The site to be bound on this target, a TusA family sulfurtransferase from an Anaerolineae bacterium, is mostly helical and mixes exposed hydrophobic side chains with arginines. A binder has to cover the greasy surface while giving partners to any charge it buries along the way.

Target sequence: MERKTQVETEASQSVFGANVFCDVGGKCCADGPIEEISALMRNLEPGQTLEVRATHVSVMADLGPWTRLTGNEIVQHENDRYLLRRGG

Starting antibody Fv: VH: QVQLVQSGAEVKKPGASVKLSCKASGYTLTRDYIHWVRQAPGQSLEWLGWISLKTGITQYSQKFQDRVTITRDTSARTSYMELSSLRSGDTAVYFCAREPDEDSKLALGYWGKGTLVTVSS VL: DIQMTQSPDSLAVSLGERATINCKSSQSLYLSYVERNGLAWYQQKPGQPPKVLIYWGSNRFSGVPDRFSASGSGTDFTLTISSLQAADVAVYYCHQINLYSETFGQGTKVEIK

Structure prediction before any mutation:
Amino acid sequence: MERKTQVETEASQSVFGANVFCDVGGKCCADGPIEEISALMRNLEPGQTLEVRATHVSVMADLGPWTRLTGNEIVQHENDRYLLRRGG
Amino acid sequence: QVQLVQSGAEVKKPGASVKLSCKASGYTLTRDYIHWVRQAPGQSLEWLGWISLKTGITQYSQKFQDRVTITRDTSARTSYMELSSLRSGDTAVYFCAREPDEDSKLALGYWGKGTLVTVSS
Amino acid sequence: DIQMTQSPDSLAVSLGERATINCKSSQSLYLSYVERNGLAWYQQKPGQPPKVLIYWGSNRFSGVPDRFSASGSGTDFTLTISSLQAADVAVYYCHQINLYSETFGQGTKVEIK
């Protein structure tokens, strides 16, 4: 549900120890979670990580193809949490 | 250098299935996306899907998703494409193609020689 | 799916002259999540697999002669061969790539006039 405003305490909200945390909630593809995630990733340096909490199944379905297009990677996925690494 | 070696030609009857292979060799360290693309005689190219050899993630063409399965053998660096319920319209050359190692070049940069599949009654 | 339409279907051009191939998509090919157009161009000669020419709409792939150039955005894209050579006789395909699917145009055959 949250946009970037839920990233205020990045490391403390992260289960994986990511550099930045974002909760997109139950947003589906029509609500723009991939665009939001991509914008955050562009602000990271190569090798830095973003942890995303997403509960809608469409986000996982989109993240795979997204890694191919962007060069970013999914490092870890547990439950509704995704650890993403900025590619270089 | 990158090479994609494809399995040999197949002749099948309608209703059968075919499983083709595509072995990637050379240095392929970071981008291991193998695409399957077919071309019927005298026709355009038609994308079937891709698989990441690294992760196993797949994406399929909506047109073919009910009949196509793309799999991998990571240790052999090989992708397989199986097309079921064959019909005469499936007669085509089936290519595998690979993306370049560089993340910034989204294109099918390396192609196999293709495998002819003939479906005839 | 996005439909890709090329024009013309065939083109005859004198050696040394300019060849222009157009590709139109049914919807914009601009991809906000990578900030680039998801479009590539390929050359295919008889009996051979396609060979990539252009990626991200306008970027020449390594080893491709600089007489090949490409431009466009949104729904309208162009491949140009500035001075046609005999080696350029082939069929040319545009190729759309996005998050969900990939589609090729129907092809444009280029011949010597």
């Amino acid at each position: 549900m949250e946009r970037k405003t839920q990233v205020e305490t990045e490391a403390s909200q992260s289960v994986f120890g990511a550099n930045v945390f974002c909760d997109v909630g139950g947003k589906c593809c029509a609500d723009g979670p991939i665009e939001e995630i991509s914008a955050l990733m562009r602000n990271l340096e190569p090798g830095q990580t973003l942890e995303v909490r997403a509960t809608h199944v469409s986000v996982m379905a989109d993240l795979g193809p997204w890694t191919r297009l962007t060069g970013n990677e999914i490092v870890q996925h547990e439950n509704d949490r995704y650890l993403l690494r900025r590619g270089g | 250098q990158v090479q994609l070696v494809q399995s040999g030609a197949e002749v099948k009857k309608p209703g059968a299935s075919v499983k083709l292979s595509c072995k990637a060799s050379g240095y392929t360290l970071t981008r291991d996306y193998i695409h399957w693309v077919r071309q019927a005689p005298g026709q355009s190219l038609e994308w079937l899907g891709w698989i990441s050899l690294k992760t196993g993630i797949t994406q399929y063409s909506q047109k073919f998703q009910d009949r196509v399965t793309i799999t991998r053998d990571t240790s052999a660096r090989t992708s397989y494409m199986e097309l079921s319920s064959l019909r005469s319209g499936d007669t085509a050359v089936y290519f595998c193609a690979r993306e370049p190692d560089e993340d910034s070049k989204l294109a099918l940069g390396y192609w196999g020689k293709g495998t002819l599949v003939t479906v005839s009654s | 799916d996005i439909q890709m339409t090329q024009s013309p279907d065939s083109l005859a051009v004198s050696l040394g002259e300019r060849a222009t191939i157009n590709c139109k998509s049914s919807q914009s090919l601009y991809l906000s999540y990578v900030e680039r157009n998801g479009l590539a161009w390929y050359q295919q000669k008889p009996g051979q697999p396609p060979k990539v020419l252009i990626y991200w709409g306008s970027n020449r792939f390594s080893g491709v002669p600089d007489r090949f150039s490409a431009s466009g955005s949104g729904t309208d894209f162009t491949l140009t061969i500035s001075s046609l050579q005999a080696a350029d006789v082939a069929v040319y395909y545009c190729h759309q790539i996005n998050l969900y699917s990939e589609t090729f145009g129907q092809g444009t055959k280029v011949e010597i006039k």

Residues are numbered sequentially along each chain, and antibody residues are marked VH or VL. All structures and outcomes here come from computational prediction, with nothing measured in the lab.

In the starting model, target Arg68 forms salt bridges with VH Glu99 and VL Glu102, hydrogen-bonds to VH His35, and lies against VH Tyr33 and VH Trp50. Next to it, target Leu69 is covered by VH Leu106, VL Tyr33, VL Val34 and VL Leu99. Target Arg42 pairs with VL Glu35.

## Design 1: VL V34T/E35K/N98D

The VL V34T/E35K/N98D replacements are predicted to reduce affinity sharply. In the parent sequence, VL Val34 rests on target Leu69 and Thr70, VL Glu35 pairs with target Arg42, and VL Asn98 just reaches Leu69. The variant has no reliable docked structure. Facing an arginine with a lysine is the obvious suspect, but added polarity near Leu69 could also contribute. The starting sequence remains the parent.

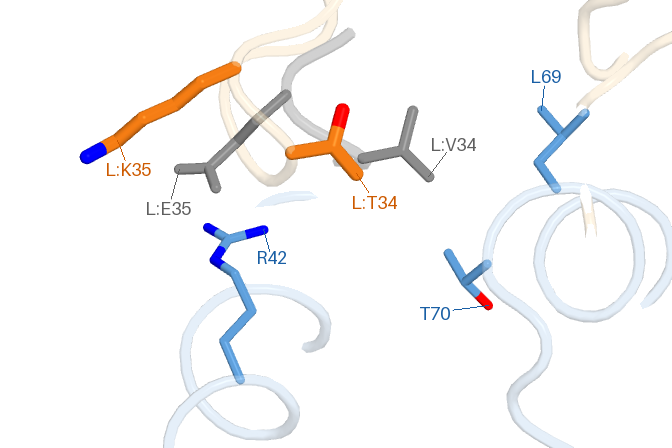
VL V34T and E35K laid onto the parent's pose near target Arg42, Leu69 and Thr70, with old side chains gray, new ones orange and target residues blue. Throughout, dashed lines are the polar contacts of just the one model drawn; the discussion ignores those that don't recur across predictions.

## Design 2: VH Y33F

With VH Y33F, the binder is expected to track the parent sequence closely. Phenylalanine lies against target Arg68 just as tyrosine does, which suggests that the ring does the work and the hydroxyl is dispensable. The replacement is not kept.

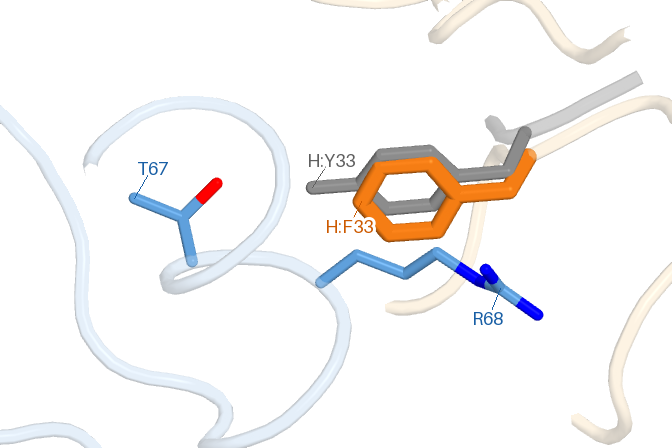
VH Y33F beside target Thr67 and Arg68.

## Design 3: VH Y33L and VL L99V/Y100R

The variant with VH Y33L and VL L99V/Y100R is predicted to bind far less avidly than the parent sequence. It removes the ring from target Arg68, shortens VL Leu99, which spans target Asp62, Pro65, Trp66 and Leu69, and adds a charge where VL Tyr100 grazes Asp62. No convincing complex emerges, so lost packing is only a plausible explanation. All three are dropped.

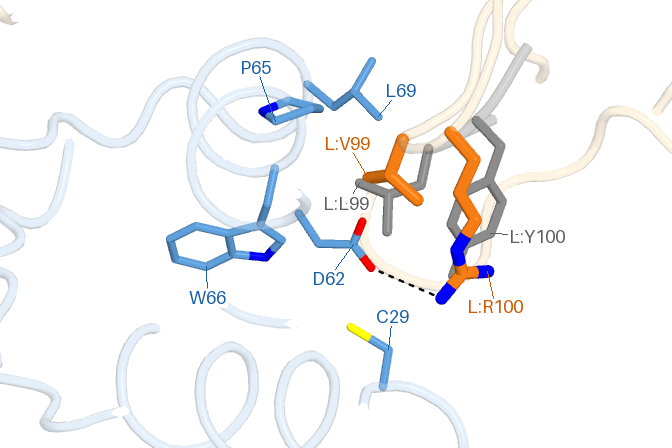
VL L99V and Y100R with target Cys29, Asp62, Pro65, Trp66 and Leu69.

## Design 4: VL I97V

The VL I97V replacement is neutral with respect to predicted affinity. Both side chains only skim target Arg68 and Leu69, so there is presumably little for the smaller one to lose. VL Leu99 picks up target Ile34 without evident benefit, and the parent is unchanged.

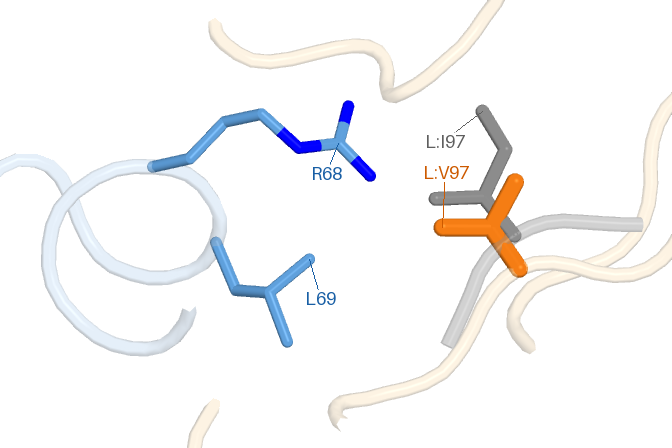
VL I97V near target Arg68 and Leu69.

## Design 5: VH R31H and VL V34H/E35D

Carrying VH R31H and VL V34H/E35D, the binder is expected to underperform the parent sequence badly. VH Arg31 had hydrogen-bonded to the backbone of target Arg68, and the two VL residues had covered target Leu69, Thr70 and Arg42. The model cannot place this variant with confidence. Aspartate may be too short to reach Arg42, or histidine may fit poorly in valine's space. None is retained.

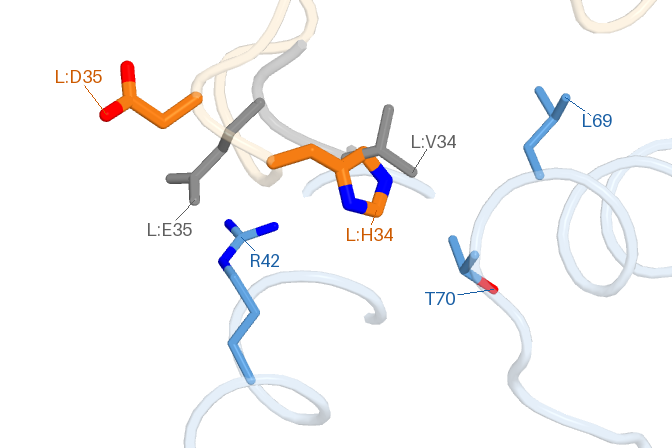
VL V34H and E35D laid onto the parent's pose, with target Arg42, Leu69 and Thr70.

## Design 6: VH L106P

The VH L106P variant is predicted to bind more avidly than the parent sequence. Proline keeps leucine's contact with target Leu69, and VL Tyr33 now also reaches target Trp66. A more compact hydrophobic residue may let the neighbouring loops settle better around the helix, although the contacts change too little to establish that. This becomes the parent sequence.

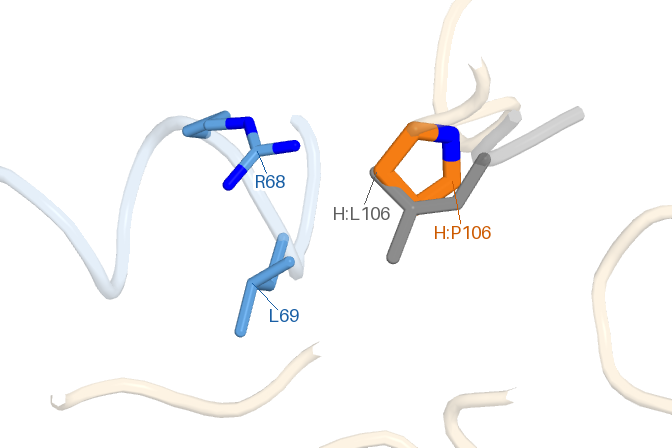
VH L106P beside target Arg68 and Leu69.

## Design 7: VL Y33N

The VL Y33N replacement lowers computed affinity. The tyrosine lies across target Ile34, Trp66 and Leu69, whereas asparagine offers just a hydrogen bond to target Ser38. Packing also disappears between VL Val34 and Leu69, VL Glu35 and target Arg42, and VH Gln59 and target Pro65. A small polar group appears to be a poor trade for a ring that covers this patch and supports its neighbours, so the tyrosine stays.

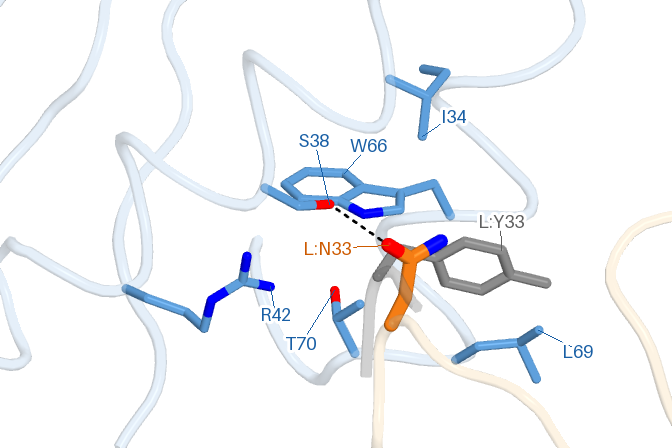
VL Y33N among target Ile34, Ser38, Arg42, Trp66, Leu69 and Thr70.

## Design 8: VH P106Q and VL N98M/L99Y

With VH P106Q and VL N98M/L99Y, the binder is expected to fall far behind the parent sequence. All three positions border target Leu69, and VL Leu99 also sits on target Pro65 and Trp66. There is no trustworthy pose to inspect, but a polar glutamine and a bulky tyrosine could each disturb this hydrophobic cluster. The set is discarded.

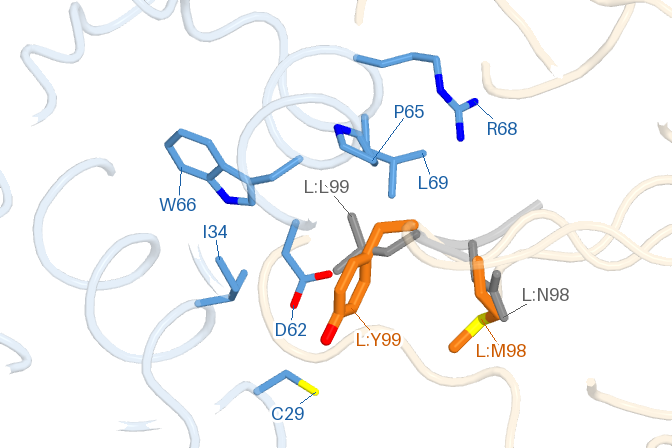
VL L99Y and N98M with target Cys29, Ile34, Asp62, Pro65, Trp66, Arg68 and Leu69.

## Design 9: VH S104N and VL I97Y/L99W

The variant with VH S104N and VL I97Y/L99W is predicted to bind less avidly than the parent sequence. VH Asn104 loses the serine's hydrogen bond to the backbone of target Thr70. VL Trp99 keeps target Trp66 but shifts from target Pro65 and Leu69 toward Ile34 and Asp62. VL Tyr97 does reach Leu69, while VL Tyr33 and VL Val34 come away from it. The larger rings may be crowding out the original packing, though the lost hydrogen bond could matter too. The parent stands.

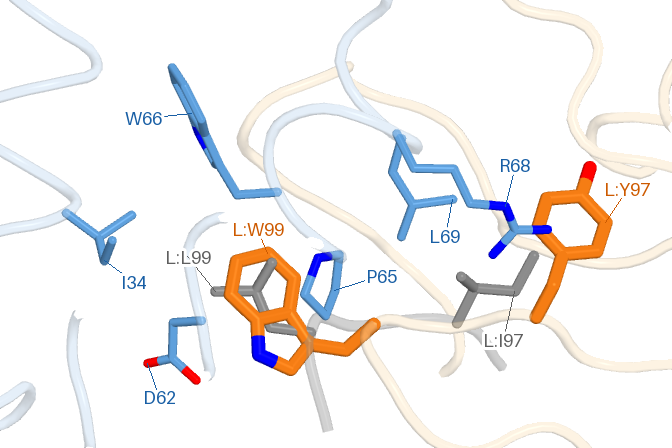
VL L99W and I97Y with target Ile34, Asp62, Pro65, Trp66, Arg68 and Leu69.

## Design 10: VH R31Y

The VH R31Y replacement leaves predicted affinity about the same. Arginine hydrogen-bonds to the backbone of target Arg68 but also brings like charges together. Tyrosine gives up both and rests on target Gly71, so the gains and losses may simply cancel. It is not adopted.

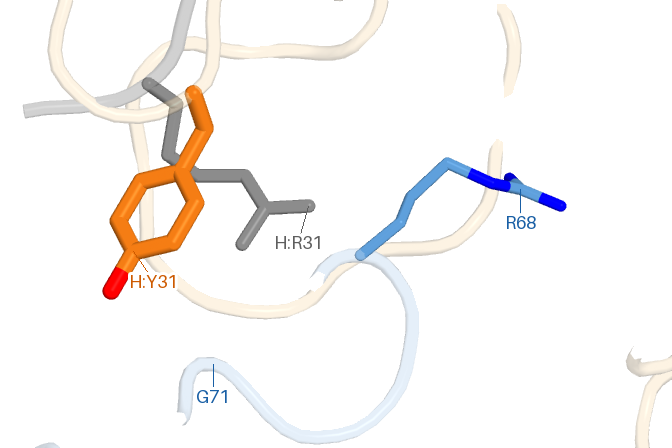
VH R31Y near target Arg68 and Gly71.

## Design 11: VL S32N

With VL S32N included, the binder is expected to stay level with the parent sequence. Serine brushes target Glu35 and Arg42, and asparagine sits more firmly against that glutamate. The extra contact at the rim seems to add little, and serine remains.

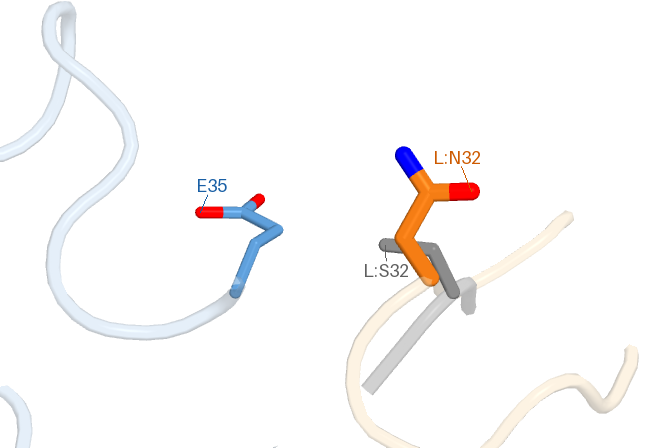
VL S32N beside target Glu35.

## Design 12: VH E99D/K105R/P106V

The VH E99D/K105R/P106V variant is predicted to bind more avidly than the parent sequence. VH Asp99 preserves the salt bridge to target Arg68 without glutamate's additional packing, and VH Val106 takes over from proline on target Leu69. Neither lysine nor arginine at VH 105 makes a lasting contact, while VH Asp103 newly meets target Gly71. The loop may be seated better with its charge pair and hydrophobic contact intact, but no single replacement can be credited. All three enter the parent sequence.

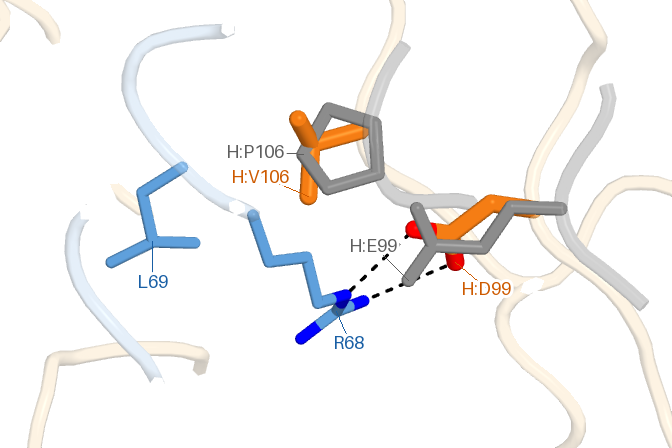
VH P106V and E99D with target Arg68 and Leu69.

## Design 13: VH P100G

The VH P100G replacement is computed to be neutral for affinity. Neither residue engages the target steadily, yet the surroundings shift. VH Tyr33 gains a hydrogen bond to target Thr67 and VH His35 packs against target Arg68, while VH Asp103 leaves target Gly71 and VL Val34 leaves target Leu69. These changes apparently balance, and proline is kept.

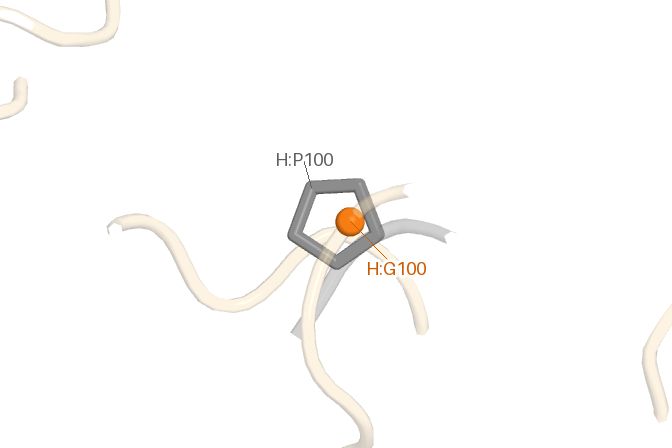
VH P100G, with no target residue close enough to be drawn.

## Design 14: VH Y33K and VL Y33E/I97L

With VH Y33K and VL Y33E/I97L, the binder is expected to do far worse than the parent sequence. VL Glu33 keeps the backbone hydrogen bond to target Arg42 and touches target Trp66, but abandons target Ile34 and Leu69 and approaches the like charge of target Glu35. VH Lys33 hydrogen-bonds to target Thr67 but puts a positive side chain against target Arg68, which loses its contact with VH Trp50. VL Leu97 stays peripheral. Exchanging rings for ill-matched charges is the likely cost, consistent with design 7, and nothing is carried forward.

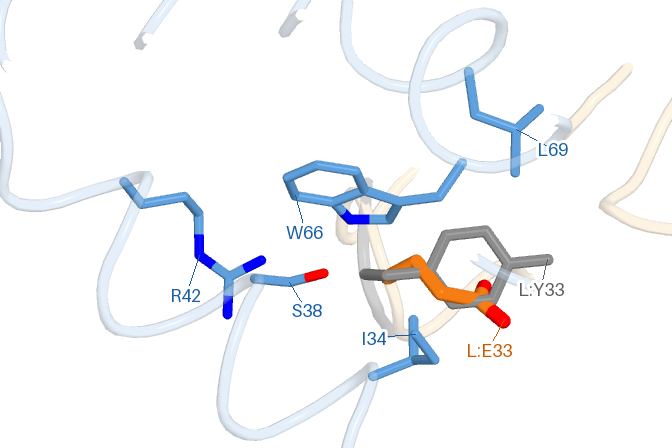
VL Y33E among target Ile34, Ser38, Arg42, Trp66 and Leu69.

## Design 15: VL Y100D

The VL Y100D variant is predicted to bind about as well as the parent sequence. The tyrosine only grazes target Cys29 and Asp62. Aspartate brings a like charge near Asp62 with no clear penalty, perhaps because this edge is open to solvent. The parent is unchanged.

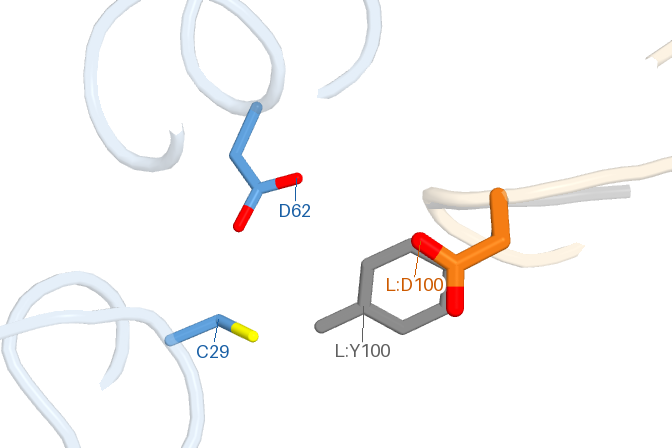
VL Y100D near target Cys29 and Asp62.

## Design 16: VH H35Q and VL S32N/Y100N

Together, VH H35Q and VL S32N/Y100N are neutral with respect to predicted affinity. VH Gln35 loses histidine's hydrogen bond to target Arg68, VL Asn32 loses a backbone hydrogen bond to target Arg42, and VL Asn100 remains marginal at target Asp62. VH Asp103 also leaves target Gly71. These contacts seem secondary, possibly because both arginines still have their acidic partners. The replacements are not kept.

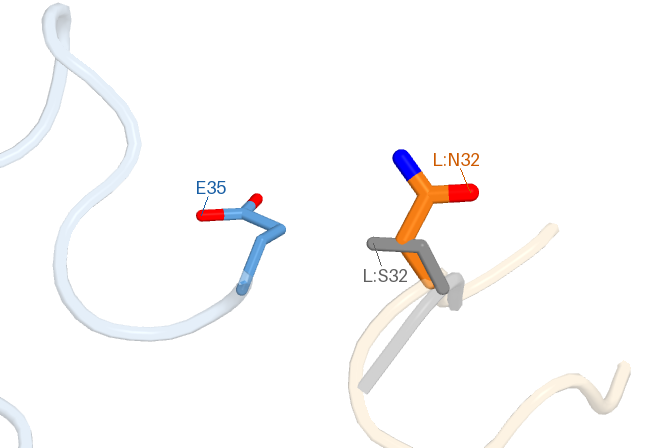
VL S32N next to target Glu35.

## What the target asks of a binder

The best sequence overall is design 12: VH: QVQLVQSGAEVKKPGASVKLSCKASGYTLTRDYIHWVRQAPGQSLEWLGWISLKTGITQYSQKFQDRVTITRDTSARTSYMELSSLRSGDTAVYFCARDPDEDSRVALGYWGKGTLVTVSS VL: DIQMTQSPDSLAVSLGERATINCKSSQSLYLSYVERNGLAWYQQKPGQPPKVLIYWGSNRFSGVPDRFSASGSGTDFTLTISSLQAADVAVYYCHQINLYSETFGQGTKVEIK

It differs from the start by VH E99D/K105R/L106V, all in CDR-H3. It is predicted to bind far better than the start, although the modelled interface is only moderately confident.

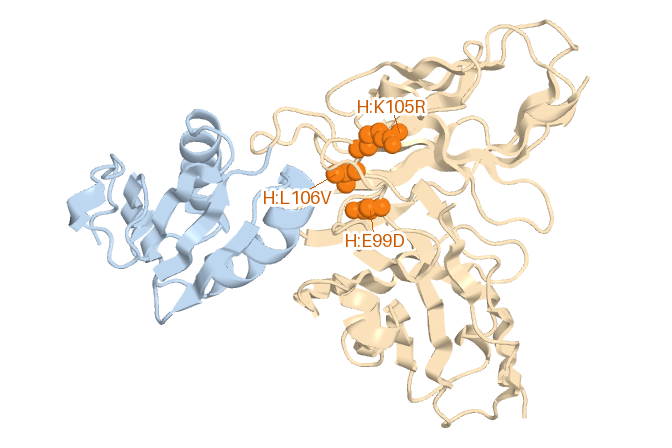
The whole final complex, with the target pale blue, the binder pale orange and side chains that differ from the start as orange spheres.

The predictions favor close hydrophobic cover for target Leu69 and the adjoining Ile34, Pro65 and Trp66. That means tyrosine at VL 33, valine at VL 34, leucine at VL 99 and a compact nonpolar residue, proline or valine, at VH 106. Around target Arg68 they favor acids at VH 99 and VL 102 and aromatic rings at VH 33 and VH 50, with glutamate at VL 35 for target Arg42. VL Glu102 and VH Trp50 are never varied, so their case rests on contacts alone. VH 31, VH 35, VH 100, VL 32, VL 97 and VL 100 each tolerate at least some change.

The predictions argue most directly against a small polar residue in place of VL Tyr33. With less certainty, since the evidence comes from combined replacements, they also disfavor resizing VL Leu99, altering the VL Val34 and Glu35 pair, putting polar groups against Leu69, and facing either target arginine with a lysine.